The target is Structural protein 3 from Pseudomonas phage PAJU2.

Target sequence: AKNNVVKAQGTDLYFIDPDTHVVMNAGCITSLSGIDTSIDQIETTCLNETARSYVAGLATPGTATFSINTNPQDPVHIRLLELKNAGVSLDWAVGWSDGTSAPTAVLDSSGEYDFDVPADRSWLLFEGYMNSFSFEFAQNAVVTSSIGIQVSGEPVLIPKSTS

Starting minibinder sequence: SEAEARALLEEFRRNVREMARAEGMSPEEGEELFELLLAYFESKGLPPVEAYRRAGRMARRLLRAARRVAEAARQ

Structure prediction before any mutation:
Amino acid sequence: AKNNVVKAQGTDLYFIDPDTHVVMNAGCITSLSGIDTSIDQIETTCLNETARSYVAGLATPGTATFSINTNPQDPVHIRLLELKNAGVSLDWAVGWSDGTSAPTAVLDSSGEYDFDVPADRSWLLFEGYMNSFSFEFAQNAVVTSSIGIQVSGEPVLIPKSTS
Amino acid sequence: SEAEARALLEEFRRNVREMARAEGMSPEEGEELFELLLAYFESKGLPPVEAYRRAGRMARRLLRAARRVAEAARQ
């Protein structure tokens, strides 16, 4: 079948805690935008073209933004604010709505943790640090936050390949 | 040290070749991918070990992505 429409609803945003190395879900995100990739299509027979596109994307770093309904009793939301204030660059993984599996963090051969993303879901991986974390108090509304990420690594799309 | 950095570089080269092979791709193309990424990070003034780590990690992500694209195309 050629129907590969993927809905934005049901998207998850994960990060790896740089101190504990635990994969954390940013929670119930209400929007996610600004994650651009210059790699439109990864060529399985010409990885050099893919690498050149990736490097070109690094020269023009982008900005990503996501929103949450802020809950000060949610330890993940508190951790996000701590990490924003620390200015640390994080690894982020967007899990698309074509699956529900969570990623894991695995130790690579250089001693660095990286995502291991399941094949039953599409993923968008990128690196960046949070450079803004707003709070909006509106009459008759829940408190929300808009969180800006300065992207420092070119986003890589890893498509779902199993059911 | 310089000897440690060179040993680590060779380890990253071996790992990328092995991963390319495991993904059904040319080990030589995998190494070329790593070298292109490494040249970029070195041009940005990263210390050698940091450049090796960044390049190796990105090469791994791109090889994984390429395999998944190929698998998806077969379905």
């Amino acid at each position: 079948a050629k129907n590969n429409v993927v809905k934005a609803q049901g998207t998850d945003l994960y990060f790896i805690d740089p101190d504990t190395h635990v994969v954390m879900n940013a929670g119930c995100i209400t929007s996610l935008s600004g994650i651009d990739t210059s790699i439109d299509q990864i060529e399985t027979t010409c990885l050099n073209e893919t690498a050149r596109s990736y490097v070109a994307g690094l020269a023009t770093p982008g900005t990503a933004t996501f929103s949450i309904n802020t809950n000060p009793q949610d330890p993940v939301h508190i951790r996000l604010l701590e990490l924003k204030n620390a200015g640390v660059s994080l690894d982020w993984a967007v899990g698309w709505s074509d699956g529900t599996s969570a990623p894991t963090a695995v130790l690579d051969s250089s001693g660095e943790y990286d995502f291991d993303v399941p094949a039953d879901r599409s993923w968008l991986l990128f690196e960046g640090y949070m450079n803004s974390f707003s709070f909006e108090f509106a009459q008759n509304a829940v408190v929300t936050s808009s969180i800006g990420i300065q992207v420092s690594g070119e986003p890589v799309l890893i498509p779902k390949s199993t059911s | 040290s310089e000897a440690e950095a060179r040993a680590l570089l060779e380890e990253f080269r071996r790992n990328v070749r092995e991963m390319a092979r495991a993904e059904g791709m040319s080990p030589e193309e995998g190494e070329e991918l790593f070298e292109l990424l490494l040249a970029y990070f070195e041009s940005k003034g990263l210390p050698p070990v940091e450049a090796y780590r960044r390049a190796g990690r990105m090469a791994r992500r791109l090889l994984r992505a390429a395999r998944r694209v190929a698998e998806a195309a077969r379905q």

Every structure and every change in binding described here comes from computation, and none has been checked by experiment.

## Position 25

What happens with phenylalanine in place of Met25, a binder loop residue that only grazes the target's Thr44 and Leu47?

The design ranks about the same, so the starting sequence remains the current lead. The ring rests more fully against both target residues, but the extra contact brings no predicted gain.

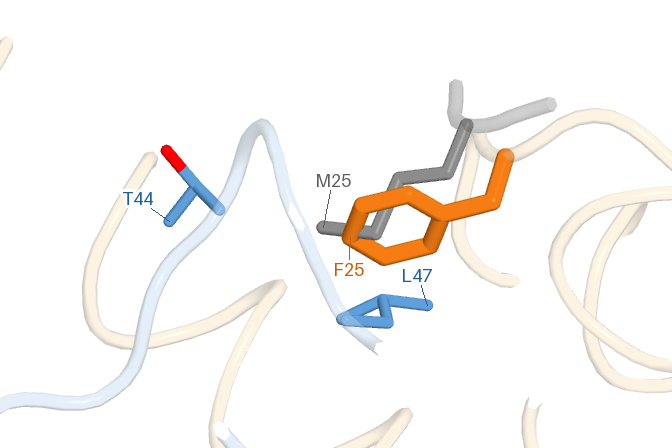
Phenylalanine (orange) in place of the binder's Met25 (gray), beside the target's Thr44 and Leu47 (blue). Throughout, dashed lines are the polar contacts of just the one model drawn; the text goes by what most predictions agree on, which may be fewer bonds.

## Position 36

Leu36, in the binder's second helix, lies against the target's Asn48 and Ala51. What does valine do in its place?

Predicted affinity holds steady, and the replacement is dropped. Valine keeps the target's Ala51 and trades Asn48 for Arg52, which suggests that a smaller nonpolar side chain serves equally well.

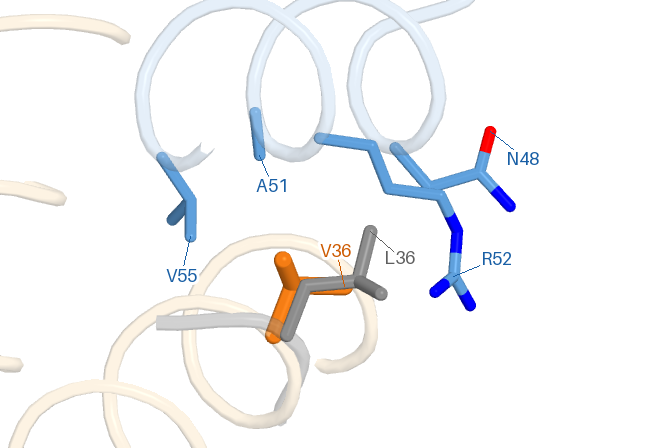
Valine in place of Leu36, with the target's Asn48, Ala51, Arg52 and Val55.

## Positions 15 and 58

How does the binder fare with serine in place of Asn15 and valine in place of Met58? Asn15, in the first helix, touches and hydrogen-bonds to the target's Ser109, while Met58, in the third, meets its Tyr54.

The pair is expected to reduce affinity and is set aside. Serine keeps the hydrogen bond and valine still reaches Tyr54, but the binder's third helix loses contacts with the target's Val156, Pro159 and Ser161. That loosening may explain the loss, though neither replacement can be singled out.

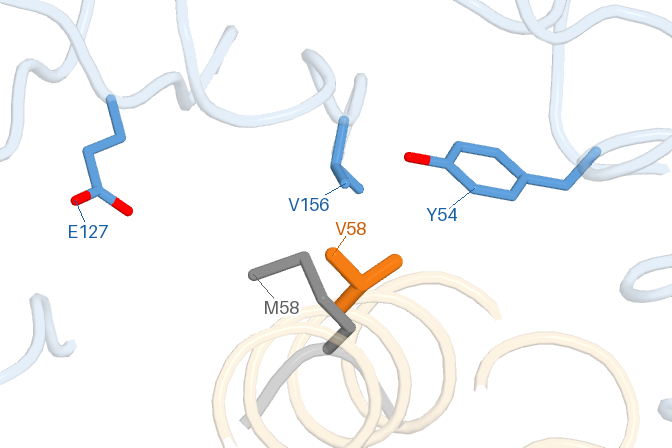
Valine in place of Met58, near the target's Tyr54, Glu127 and Val156.

## Position 54

What follows from leucine in place of Arg54, a third-helix residue that forms a salt bridge with the target's Glu127?

The ranking hardly moves, and arginine stays. Leucine only brushes Glu127, but the binder's Arg61 takes up a salt bridge to it, perhaps making up for the one removed.

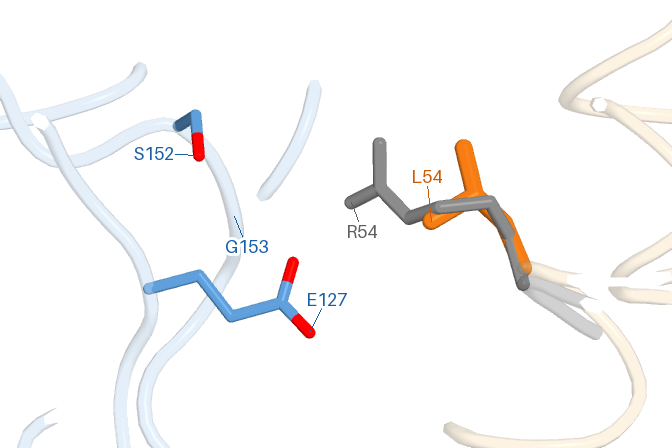
Leucine in place of Arg54, with the target's Glu127, Ser152 and Gly153.

## Position 68

Arg68, late in the binder's third helix, hydrogen-bonds to the backbone of the target's Val117 and Pro118 and lies along Ala119, Ile158, Pro159 and Ser161. What if tryptophan takes its place?

The predicted loss is large, and the design is discarded. The binder can no longer be placed reliably on the target, so its new contacts are unknown. A bulky, rigid ring may be a poor match for a site lined with backbone groups.

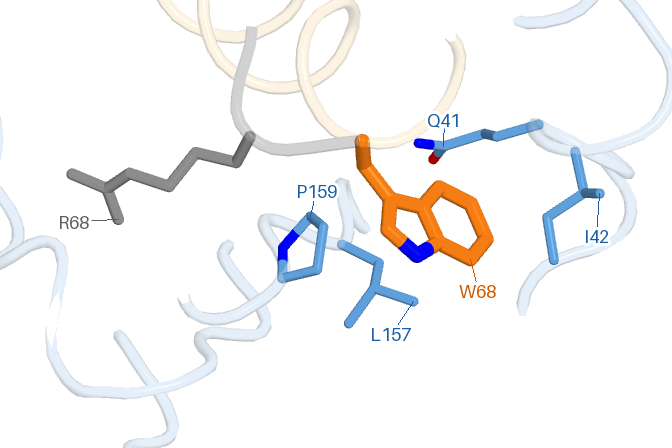
Tryptophan in place of Arg68, with the old binder laid onto the new pose near the target's Gln41, Ile42, Leu157 and Pro159.

## Position 61

What comes of histidine in place of Arg61? This third-helix arginine forms salt bridges with the target's Asp91 and Asp114 and rests on its Leu125.

The design ranks slightly better and becomes the current lead. Histidine hydrogen-bonds to the target's Asp114 and sits against both Leu125 and Val156, while the binder's Arg53 and Arg57 gain salt bridges to the target's Glu127 and Asp108, respectively. A compact polar ring seems to suit this border between acidic and nonpolar surface.

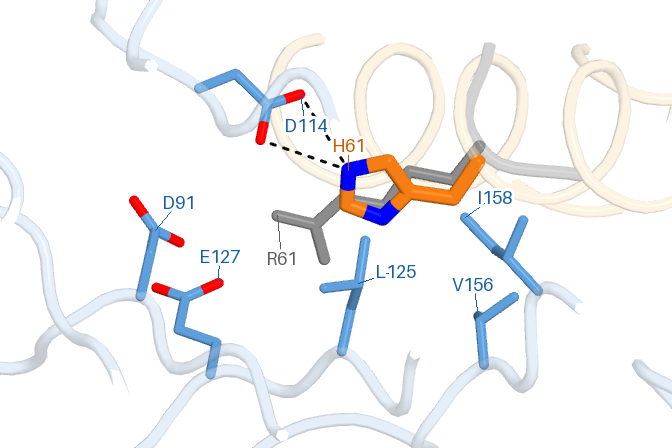
Histidine in place of Arg61, among the target's Asp91, Asp114, Leu125 and Val156.

## Position 68 again

How about glutamine in place of Arg68, the binder's link to the target backbone at Val117 and Pro118 and to the surface around Pro159?

This ranks far worse than the current lead and is not kept. No dependable model of the complex emerges, so there are no contacts to explain the loss.

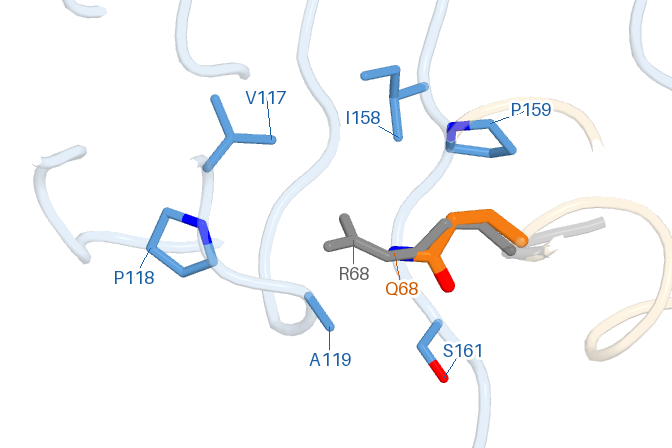
Glutamine in place of Arg68, with the target's Val117, Pro118, Pro159 and Ser161.

## Positions 12 and 68

What results from tyrosine in place of Phe12 together with asparagine in place of Arg68? Phe12, in the first helix, touches the target's Ser110, and Arg68 spans the site between its Val117 and Ser161.

The pair is expected to enhance affinity, and both replacements join His61 in the current lead. Tyrosine stays on Ser110. Asparagine hydrogen-bonds to the backbone of the target's Pro159 and touches Ser161, while the binder's Arg64 takes over the bond to Val117. This sharing of backbone partners may help, but neither replacement is tested alone, and it is unclear why asparagine fares so differently from the similar glutamine.

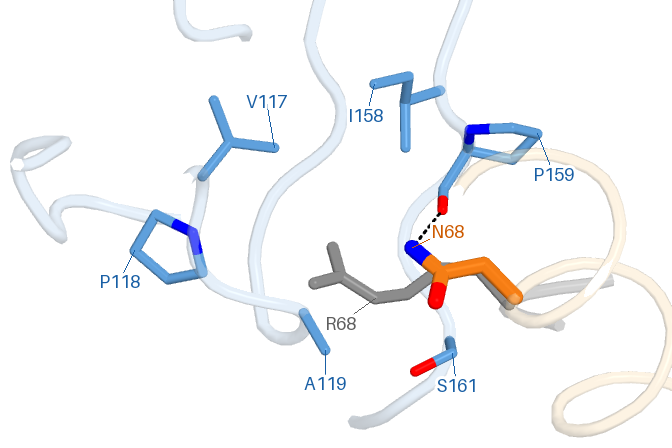
Asparagine in place of Arg68, with the target's Val117, Pro118, Pro159 and Ser161.

## Positions 18 and 75

What is the effect of threonine in place of Glu18 and leucine in place of Gln75? Glu18, in the first helix, has no lasting target contact, while Gln75, at the binder's tip, hydrogen-bonds to the backbone of the target's Ser161.

The result is a predicted loss, and neither is retained. Threonine also finds no steady partner, and leucine merely skims the target's Ser161 and Ser163. The missing hydrogen bond could be responsible, as could threonine's weaker tendency to form a helix.

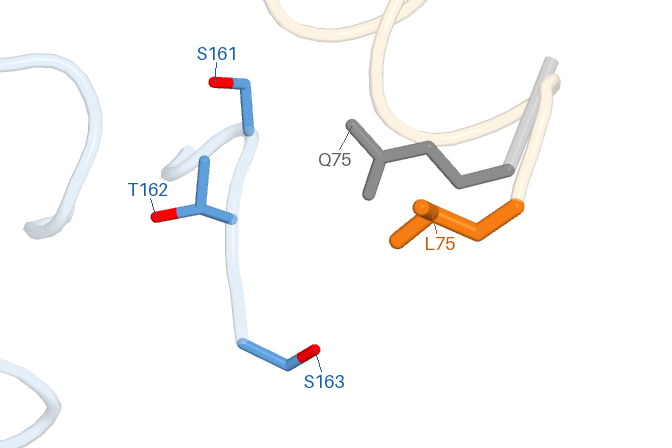
Leucine in place of Gln75, beside the target's Ser161, Thr162 and Ser163.

## Position 15

In the current lead, the binder's Asn15 leans on the target's Ser109. What does serine in its place do alone?

The design ranks level with the current lead, which keeps asparagine. Serine hydrogen-bonds to Ser109, and contacts elsewhere come and go, so either small polar residue appears adequate.

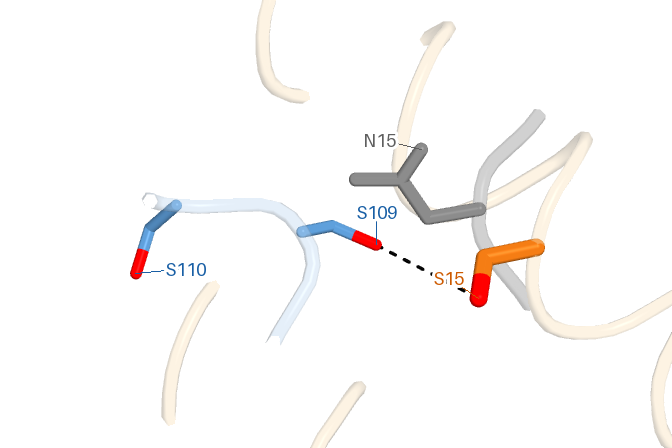
Serine in place of Asn15, with the target's Ser109 and Ser110.

## Position 25 again

The binder's Met25 now rests on the target's Leu47. How does phenylalanine in its place fare in this setting?

It brings a predicted gain and is carried forward. The ring also lies on Leu47, while the binder's Asn15 adds a hydrogen bond to the target's Ser110 and its Arg60 settles against the target's Asp114. Since the same replacement makes no difference in the starting design, the intervening changes may position the loop to profit from a larger nonpolar surface.

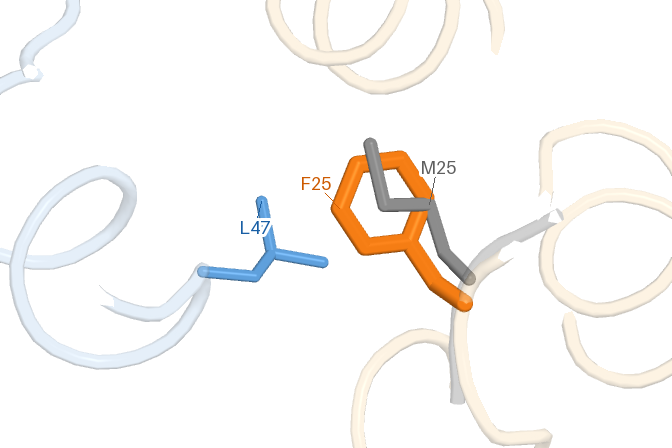
Phenylalanine in place of Met25, next to the target's Leu47.

## Positions 15 and 58 again

What do serine in place of Asn15 and valine in place of Met58 do to the current lead? Here Asn15 hydrogen-bonds to the target's Ser110 and the backbone of Ser109, and Met58 touches its Glu154 and Val156.

Expected affinity is essentially unchanged, and the pair is left out. Serine bonds to Ser109, and valine shifts to the target's Tyr54. The earlier penalty for this pair apparently depends on the rest of the binder.

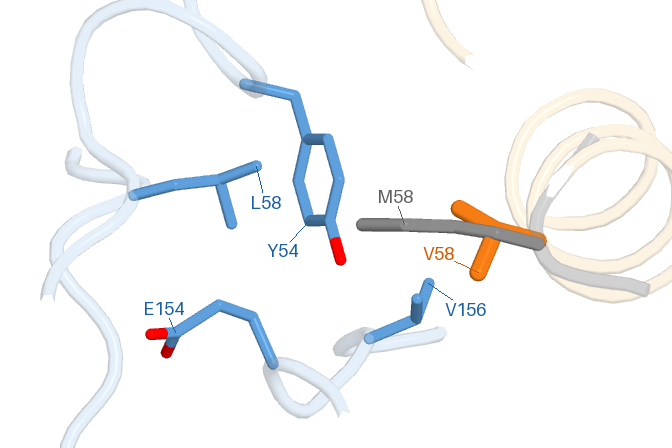
Valine in place of Met58, with the target's Tyr54, Leu58, Glu154 and Val156.

## Positions 11 and 58

What about arginine in place of Glu11 along with valine in place of Met58? Glu11, in the first helix, has no stable target partner, whereas Met58 meets the target's Glu154 and Val156.

The design ranks about even, and the current lead stands. Arginine touches the target's Ser110 and hydrogen-bonds to its backbone, and valine again finds Tyr54. The binder's Asn15 loses contacts with the target's Ser109 and Ser110, possibly offsetting the additions.

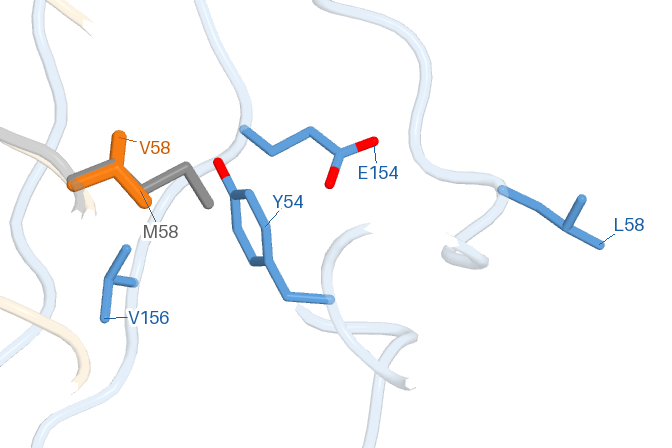
Valine in place of Met58, near the target's Tyr54, Leu58, Glu154 and Val156.

## Position 11

And what does arginine in place of the unengaged Glu11 do by itself?

No real change in affinity is predicted, so glutamate stays. Arginine hydrogen-bonds to the backbone of the target's Ser109 and touches Ser110, but the binder's third helix gives up contacts with the target's Asp108 and Val156. The gains and losses may cancel.

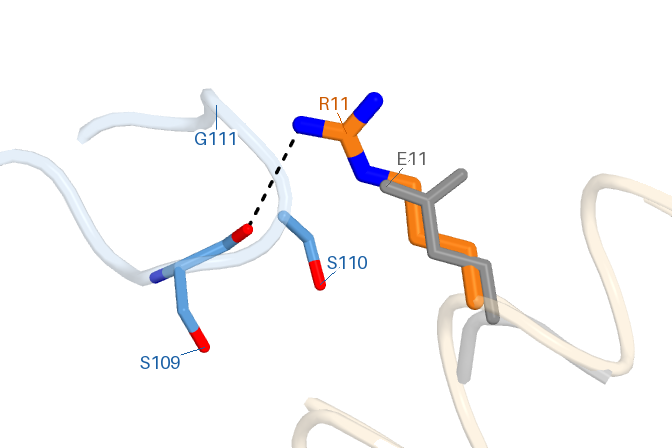
Arginine in place of Glu11, beside the target's Ser109, Ser110 and Gly111.

## Position 69

Val69, in the binder's third helix, sits against the target's Ile42 and Pro159. What happens with arginine in its place?

The ranking is much the same, and valine is retained. Arginine stretches along the target's Gln41, Ile42 and Thr44, hydrogen-bonding to Gln41 and the Ile42 backbone. It leaves Pro159, and other contacts shift, which looks like an even exchange.

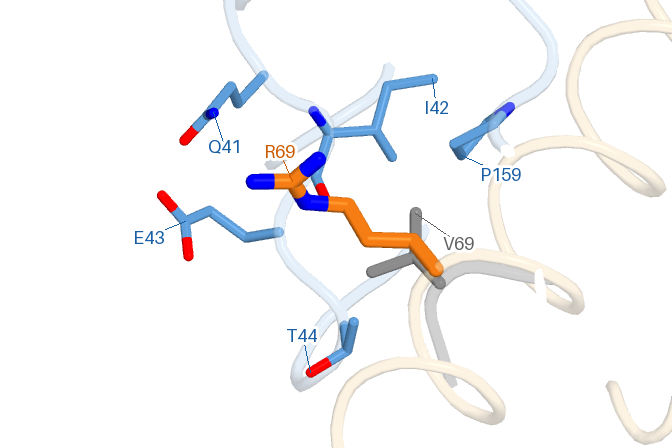
Arginine in place of Val69, with the target's Gln41, Ile42, Thr44 and Pro159.

## Position 40

How does the binder respond to valine in place of Tyr40, a second-helix residue that touches the target's Leu58 and hydrogen-bonds to its Glu154?

Neither a gain nor a loss is predicted, and tyrosine stays. Valine gives up the hydrogen bond but nestles against the target's Val55 and Leu58, suggesting that nonpolar contact is enough here.

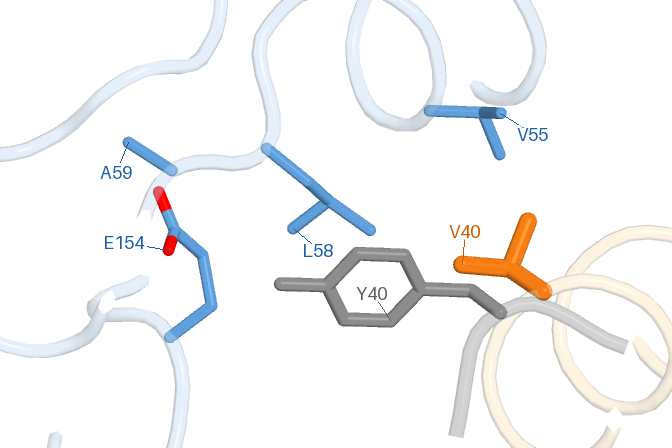
Valine in place of Tyr40, with the target's Val55, Leu58, Ala59 and Glu154.

## What the predictions favor

The best design ranks far better than the start. It carries tyrosine in place of Phe12, phenylalanine in place of Met25, histidine in place of Arg61 and asparagine in place of Arg68.

Its sequence: SEAEARALLEEYRRNVREMARAEGFSPEEGEELFELLLAYFESKGLPPVEAYRRAGRMARHLLRAARNVAEAARQ

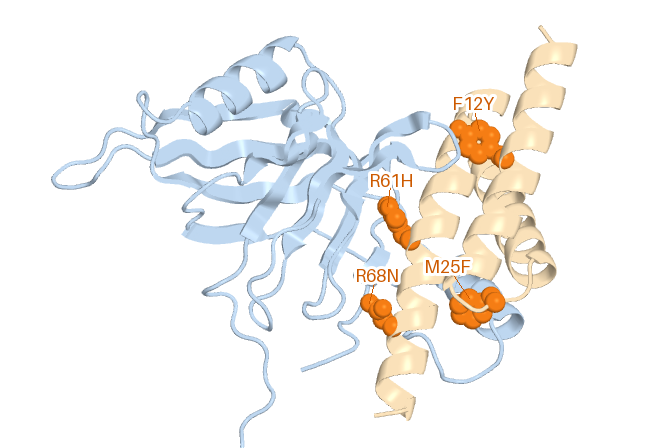
The final complex, with the target in pale blue, the binder in pale orange and the side chains that differ from the start as orange spheres.

What does this target want from a binder? The predictions favor a third helix that offers positive charge to an acidic surface, with Arg53, Arg57, Arg60 and Arg64 meeting the target's Asp91, Asp108, Glu112, Asp114, Asp116 and Glu127. Histidine is slightly preferred at binder position 61, where that surface turns nonpolar, and the binder's Leu62 and Ala65 cover the target's Tyr54, Val156 and Ile158.

Nonpolar side chains at binder positions 25, 33, 36, 37 and 40 match the target from Leu47 to Leu58. Valine is tolerated at 36 or 40, and phenylalanine at 25 is favored only alongside the other retained replacements. A small polar residue at 15 suits the target's Ser109, while extra hydrogen bonds from arginine at 11 or 69 bring no predicted benefit.

Binder position 68 calls for the most care. Asparagine there is favored in combination with Tyr12, whereas tryptophan or glutamine is expected to reduce affinity sharply. The predictions also argue against pairing threonine at 18 with leucine at 75.